Designing an antibody against bacterial ribonuclease P protein

How does an antibody grip a surface where small nonpolar patches lie among histidines, serines and charged side chains? It has to cover the nonpolar groups while finding partners for the polar atoms it shields from water. This site on the protein component of bacterial ribonuclease P posed that problem. All structures and outcomes below were predicted by a model, and none was tested by experiment.

Target sequence: MKTDGFLSKQHIRHAGEFDAVFKHGKRVSSGCFVLCYLTMERDYPRLGIVVSKRNCALAVNRNRIKRIIREQFRLKQHALHGIDLVVLLKSSTKKIGDQEQAEWLEKLFSQLIVHCSSPSLN

Starting antibody Fv: VH: EVQLVQSGAEVKKPGASVKVSCKASGYTSTYDVLHWVRQAPGQGLEWIGGIITVYGEAIYRRKFQGRVTMTADTSTSTVYMELSSLRSEDTAVYYCARMARYKLDYWGQGTLVTVSS VL: DVQVTQSPSSLSASVGDRVTITCRSSQSVNDSDQDYYMSWYLHKPGKAPQLLIYEASKRASGVPDRFSGSGSGTDFTLTISSLQPEDFATYYCMQISLEQSTFGQGTKVEIK

Predicted starting complex, target first:
Amino acid sequence: MKTDGFLSKQHIRHAGEFDAVFKHGKRVSSGCFVLCYLTMERDYPRLGIVVSKRNCALAVNRNRIKRIIREQFRLKQHALHGIDLVVLLKSSTKKIGDQEQAEWLEKLFSQLIVHCSSPSLN
Amino acid sequence: EVQLVQSGAEVKKPGASVKVSCKASGYTSTYDVLHWVRQAPGQGLEWIGGIITVYGEAIYRRKFQGRVTMTADTSTSTVYMELSSLRSEDTAVYYCARMARYKLDYWGQGTLVTVSS
Amino acid sequence: DVQVTQSPSSLSASVGDRVTITCRSSQSVNDSDQDYYMSWYLHKPGKAPQLLIYEASKRASGVPDRFSGSGSGTDFTLTISSLQPEDFATYYCMQISLEQSTFGQGTKVEIK
Repeated sequence: MKTDGFLSKQHIRHAGEFDAVFKHGKRVSSGCFVLCYLTMERDYPRLGIVVSKRNCALAVNRNRIKRIIREQFRLKQHALHGIDLVVLLKSSTKKIGDQEQAEWLEKLFSQLIVHCSSPSLN
Repeated sequence: EVQLVQSGAEVKKPGASVKVSCKASGYTSTYDVLHWVRQAPGQGLEWIGGIITVYGEAIYRRKFQGRVTMTADTSTSTVYMELSSLRSEDTAVYYCARMARYKLDYWGQGTLVTVSS
Repeated sequence: DVQVTQSPSSLSASVGDRVTITCRSSQSVNDSDQDYYMSWYLHKPGKAPQLLIYEASKRASGVPDRFSGSGSGTDFTLTISSLQPEDFATYYCMQISLEQSTFGQGTKVEIK
């Protein structure tokens, strides 16, 4: 039975955990997004999201971006085994429409999986 | 225990397209990632791109952007690579290989594609 | 773009010789703590390439212990401690990055 949930244990919550990914992880950028990742010995992936008011002033827009990121993670989690992943918005989205933002995020997740993934055993 | 079996040799004219298949069997996962690598006569190995089979999502080397398309049919465990606007320098043996955690651990037998005028 | 320079491009050796092949990347292939992104392959004419080493230093299943890999950052080495007749082949390193994977140009190991 396959599950596509986004469990509480899959959230990166603490500043020290974010700092570990930023300090020790690898980075890739596409447009206004940065994907930082670190391979761990865990048997499930984790996600952290950084979308600041400075780079996206309206809460509705920040929540939409976070929802797109979470959906990509949820759908692809079985290909992200053992990865601590932080996705952050590094610059303004004003010139980039919603569809293009989703396409950039999908490309970033595909780049990670194509080169670095370890498939789930379940 | 994974086997990758590719389609047979192809002879094409410049300007045509070629579609090479790679069928996986054995202990495989729908989340497997397949890469394509080629070797032209007298040349080294050259990476073309990779596809995540379950999602049909692909990343291509910039050199091939616009000429290569990778697709997957999960019902038959088969991945395809199509290269269009063929040139003589595209003559090569094309390999599929499985990527798993930073390594290409299983390789297909190779498919010779010859492009001649 | 990442460039991977492999040396030598060819060498002649005898059975029993120790052989060393190097790869240098234009960009670091690992972070400060881990060597995940360099692998080594053996390729003979008419056959598919064969994985030898992954994550810079780990031998793939079934690969003899005469093959060893080392290195980090930009410089990586494959060593064959005592060359055997079946080891005459072309050897390739491969660096993986999120944007692309890049092979070195190859090292042909020939019988002296």

Antibody residues are marked HC (heavy chain) or LC (light chain), and unmarked residues belong to the target. Numbering runs sequentially along each chain. At the start, the HC loops and LC CDR3 gathered around the largely helical stretch from S110 to S117. Each mutant was compared with the parent, the best design up to that point.

The first mutant combined HC I59Y with LC S32H. HC I59, in CDR2, lay against S110, Q111 and V114, while LC S32, in CDR1, had no steady partner. The result was a large predicted loss, and the complex could not be modelled reliably. Tyrosine may have been too bulky beside the helix, though neither mutation was tested alone.

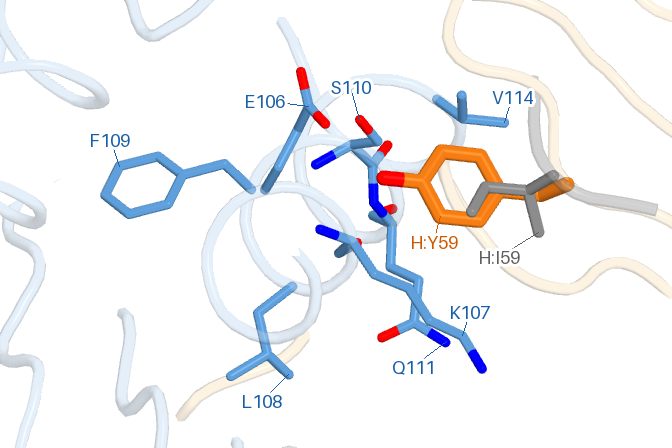
HC I59Y laid onto the parent's pose near S110, Q111 and V114, with the old side chain gray, the new one orange and target residues blue. Dashes in these pictures mark polar contacts in a single prediction; some don't hold up in repeat predictions, and the text doesn't count them.

Next came HC A100N and LC D31S. The CDR3 alanine only grazed S117, and the aspartate made no lasting contact. The pair was predicted to stabilize the complex and became the parent. HC N100 rested on P119, and its neighbours HC R101 and HC Y102 gained hydrogen bonds to the backbones of H81 and H115, respectively. Asparagine may have helped seat the loop, although LC S31, without a steady partner, could have contributed indirectly.

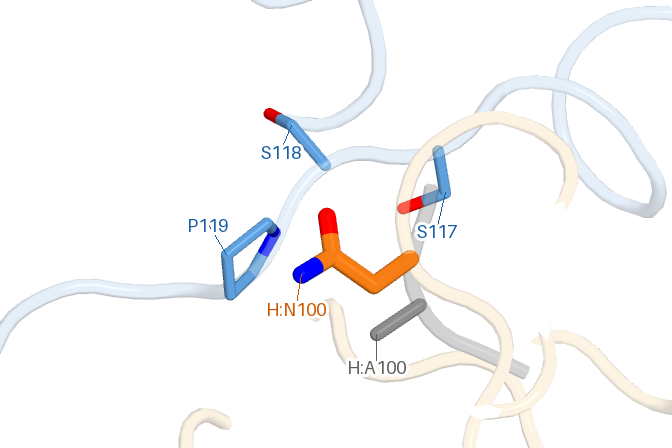
HC A100N beside S117, S118 and P119.

LC Y36K was paired with LC S97D. The tyrosine had no regular target contact, whereas the backbone of the CDR3 serine hydrogen-bonded to H115. The modelled interaction got much stronger, and both mutations were carried forward. Local contacts did not explain this: LC K36 found no partner, and LC D97 merely brushed H115. Elsewhere, HC S29 reached P119, the HC Y31 backbone bonded to S117 and HC Y102 bonded to T39, suggesting that the antibody had settled differently.

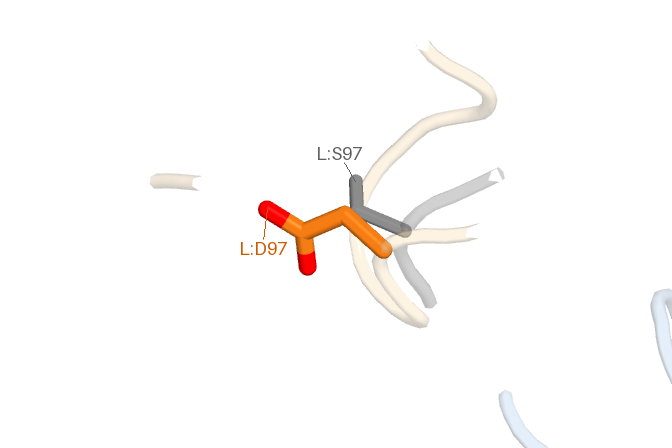
LC S97D, with no target residue near enough to draw.

HC Y31L and HC E57K altered CDR1 and CDR2. The tyrosine covered H78, A79 and N122. The glutamate formed a salt bridge with K76 and a hydrogen bond with S110, but also sat near the like-charged E106. The predicted effect was strongly negative. Leucine kept none of the tyrosine's contacts, and lysine only skimmed S110. Losing the broad ring and reversing the charge near K76 were both plausible causes.

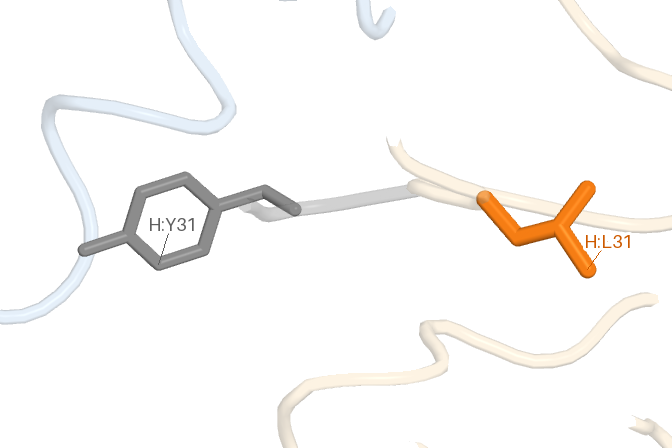
HC Y31L, with the parent laid onto the mutant's pose and no target residue within drawing range.

Another mutant carried HC M99H and LC L98V. The methionine leaned on H115, and the leucine nestled among V28, Y37, Q111, L112 and H115 of the target. It was far inferior by the score. HC H99 made only glancing contacts, while LC V98 gave up packing against L112 and H115, although its backbone bonded to H115. Valine was perhaps too short to fill the space between strands and helix.

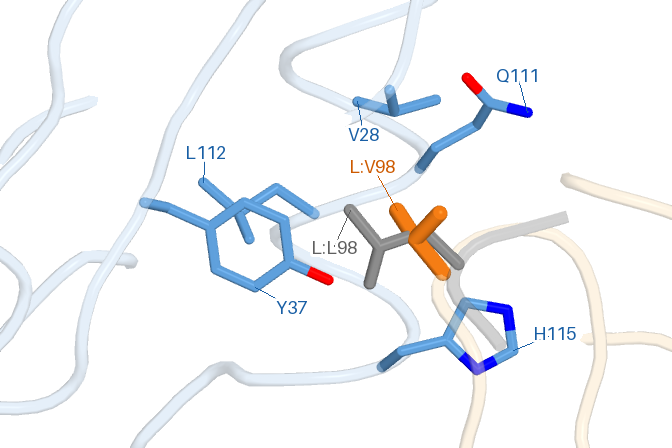
LC L98V among target residues V28, Y37, Q111, L112 and H115.

HC H35N and LC Q34F each changed a CDR1 residue that hydrogen-bonded to target backbone, the histidine at V114 and the glutamine at T39. The glutamine also lay along L38. Together they were predicted to destabilize the complex greatly. No trustworthy pose emerged, so chemistry offered the only clue: asparagine has less reach than histidine, and a phenyl ring cannot replace an amide's hydrogen bond.

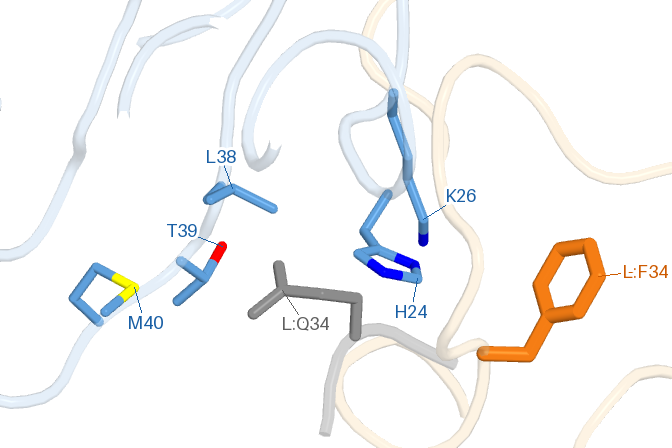
LC Q34F laid onto the parent's pose near L38, T39 and M40.

HC E57D and LC E99D shortened acidic side chains while preserving their charge. HC E57 engaged K76 and S110, and LC E99 lightly touched V28 and Q111. A large predicted loss followed. HC D57 retained both the salt bridge and the hydrogen bond, and LC D99 still grazed Q111, so these contacts explained little. Farther away, LC V29 left H24 and K26, hinting at a shift of the whole antibody.

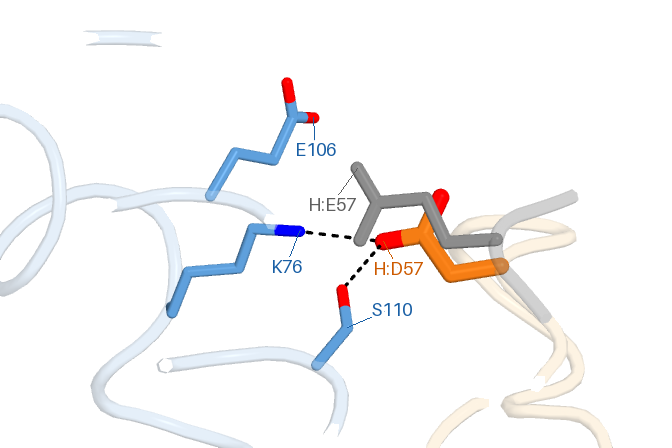
HC E57D with K76, E106 and S110.

Within LC CDR1, LC V29I accompanied LC N30D. The valine sat against H24 and K26, and the asparagine just reached H24. The modelled interaction got much weaker. Isoleucine scarcely met K26, and aspartate had no steady partner. The added bulk or the new charge may have displaced the loop.

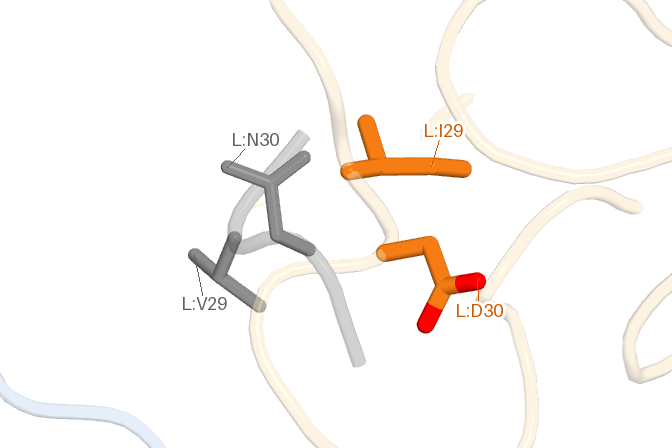
LC V29I and LC N30D, with the parent laid onto the mutant's pose and no target residue close enough to draw.

HC M99Q and LC L98Q placed glutamine at positions that both packed against H115, the leucine also spanning V28 and L112. The predicted effect was negative by a wide margin, and the antibody could not be placed with confidence. Burying polar amides where nonpolar side chains had fitted was probably costly.

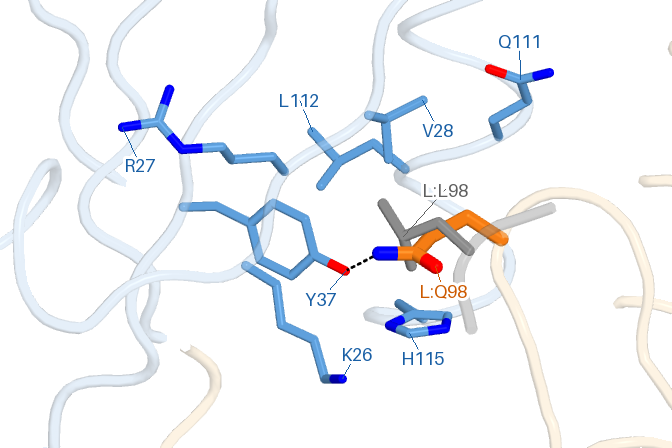
LC L98Q with target residues V28, Y37, L112 and H115.

In HC CDR3, HC R98K was combined with HC R101Q. The former arginine rested on P119, and the latter hydrogen-bonded to the backbones of H81, C116 and S117. By the score, this mutant was much inferior. HC K98 lost P119. HC Q101 kept the backbone-to-backbone bond with S117 and met S118, but no longer bonded to H81 or C116. Arginine's long reach and flat, donor-rich tip may have mattered at either position.

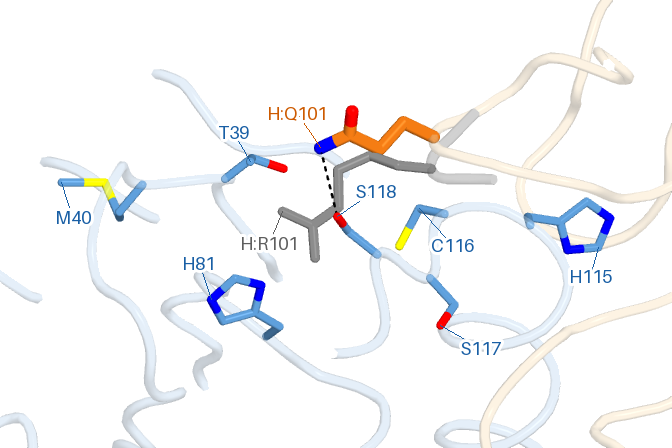
HC R101Q near H81, C116, S117 and S118.

HC M99S and HC N100Y changed the residues between those arginines. The methionine contacted H115, while the asparagine lay on P119 and, in this parent, hydrogen-bonded to S118. The pair was predicted to destabilize the complex severely. Serine only brushed V114 and S117, and tyrosine kept P119 without the S118 bond. Lost packing and a lost polar partner could each have contributed.

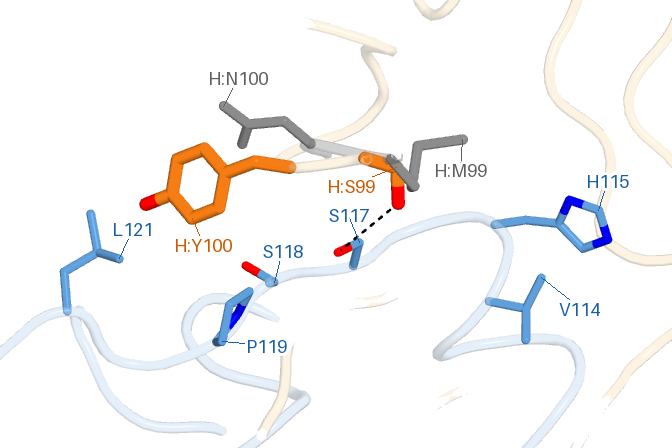
HC N100Y and HC M99S near H115, S117, S118 and P119.

LC V29I was then tried with LC Q34I. The valine touched H24 and K26, and the glutamine lay along L38 and T39, bonding to the latter's backbone. The predicted loss was large. LC I29 again barely reached K26, and LC I34 had no stable contact. Like phenylalanine, isoleucine lacked the amide that seemed to tie this loop to the strand.

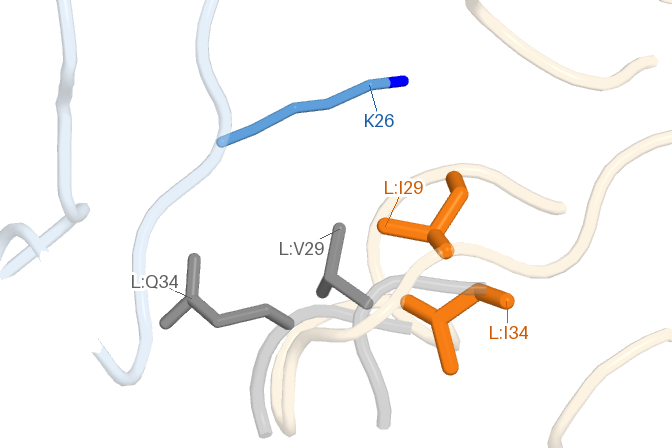
LC Q34I and LC V29I near K26, with the parent laid onto the mutant's pose.

HC Y102S and LC I96G introduced smaller residues into both CDR3 loops. The tyrosine packed against T39, H115 and C116 and hydrogen-bonded to T39, and the isoleucine flanked H115. The modelled interaction became far weaker. Serine offered only a bond to the H115 backbone, and glycine grazed K26. The mutations likely left H115 poorly enclosed.

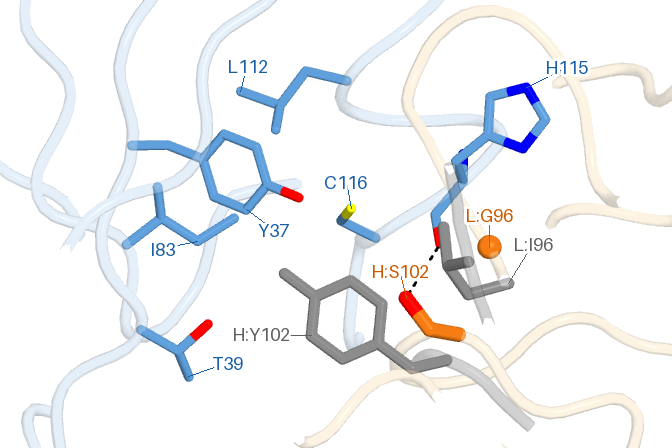
HC Y102S and LC I96G around T39, H115 and C116.

HC Y27F removed a hydroxyl and HC G50A added a methyl group. The original residues made only faint contact, with P119 and V114 respectively. The predicted effect was sharply negative. HC F27 had no steady partner, and HC A50 pressed on V114 while HC H35 lost its packing there. The methyl may have crowded the histidine, though the missing hydroxyl could also have mattered.

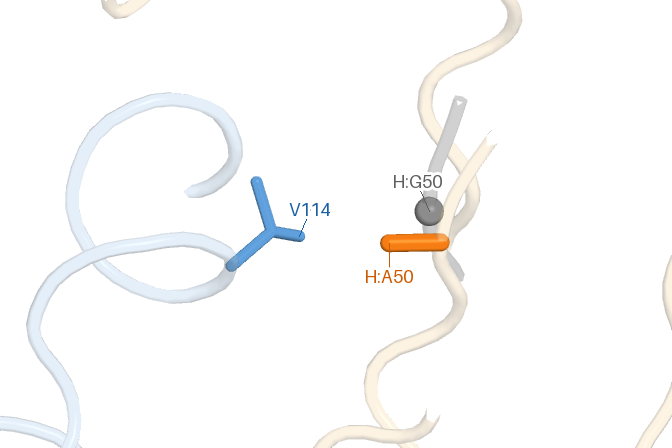
HC G50A beside V114.

HC D32R was made together with HC R101I. The aspartate skimmed N122, and the arginine bonded to the backbones of H81, C116 and S117. This mutant was far inferior by the score and yielded no dependable structure. Isoleucine's side chain cannot donate hydrogen bonds, a possible cause that could not be separated from the charge reversal.

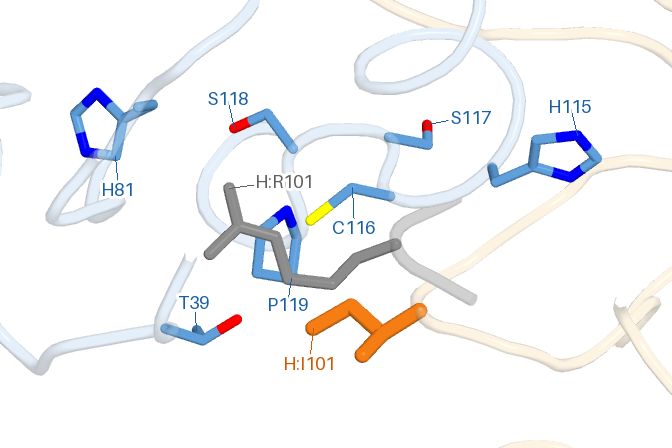
HC R101I with H81, C116 and S117.

The best design overall was the third mutant, carrying HC A100N, LC D31S, LC Y36K and LC S97D. It showed a large predicted gain over the start, with a confidently modelled interface.

Final sequence: VH: EVQLVQSGAEVKKPGASVKVSCKASGYTSTYDVLHWVRQAPGQGLEWIGGIITVYGEAIYRRKFQGRVTMTADTSTSTVYMELSSLRSEDTAVYYCARMNRYKLDYWGQGTLVTVSS VL: DVQVTQSPSSLSASVGDRVTITCRSSQSVNSSDQDKYMSWYLHKPGKAPQLLIYEASKRASGVPDRFSGSGSGTDFTLTISSLQPEDFATYYCMQIDLEQSTFGQGTKVEIK

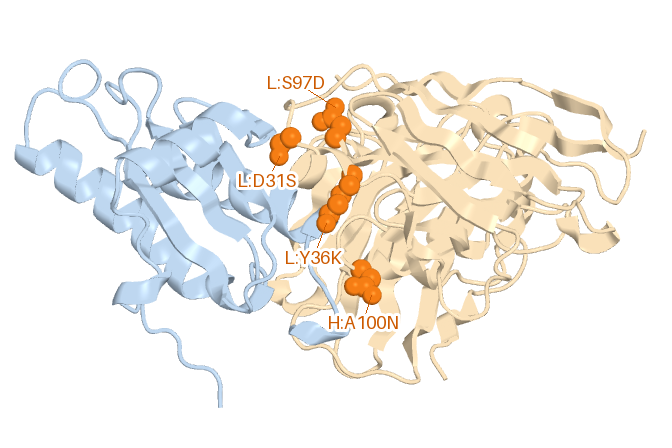
The final complex, with the target pale blue, the antibody pale orange and side chains that differ from the start as orange spheres.

For this target, the predictions favored closely fitted nonpolar and aromatic side chains along the helix from S110 to C116. HC I52 and HC I59 covered V114, while HC W47, HC M99, HC Y102, LC I96 and LC L98 enclosed H115. Around that core they favored polar groups able to reach target backbone, as HC H35, HC R101 and LC Q34 did, along with HC E57 facing K76 and HC N100 beside S118 and P119.

They argued against shrinking the core residues or making them polar, adding bulk near V114, and trading backbone-binding side chains for hydrophobic ones. Even conservative pairs brought large predicted losses, whereas the gains came at positions whose side chains had been little engaged. Because mutations always came in pairs, each single-residue preference remained an inference.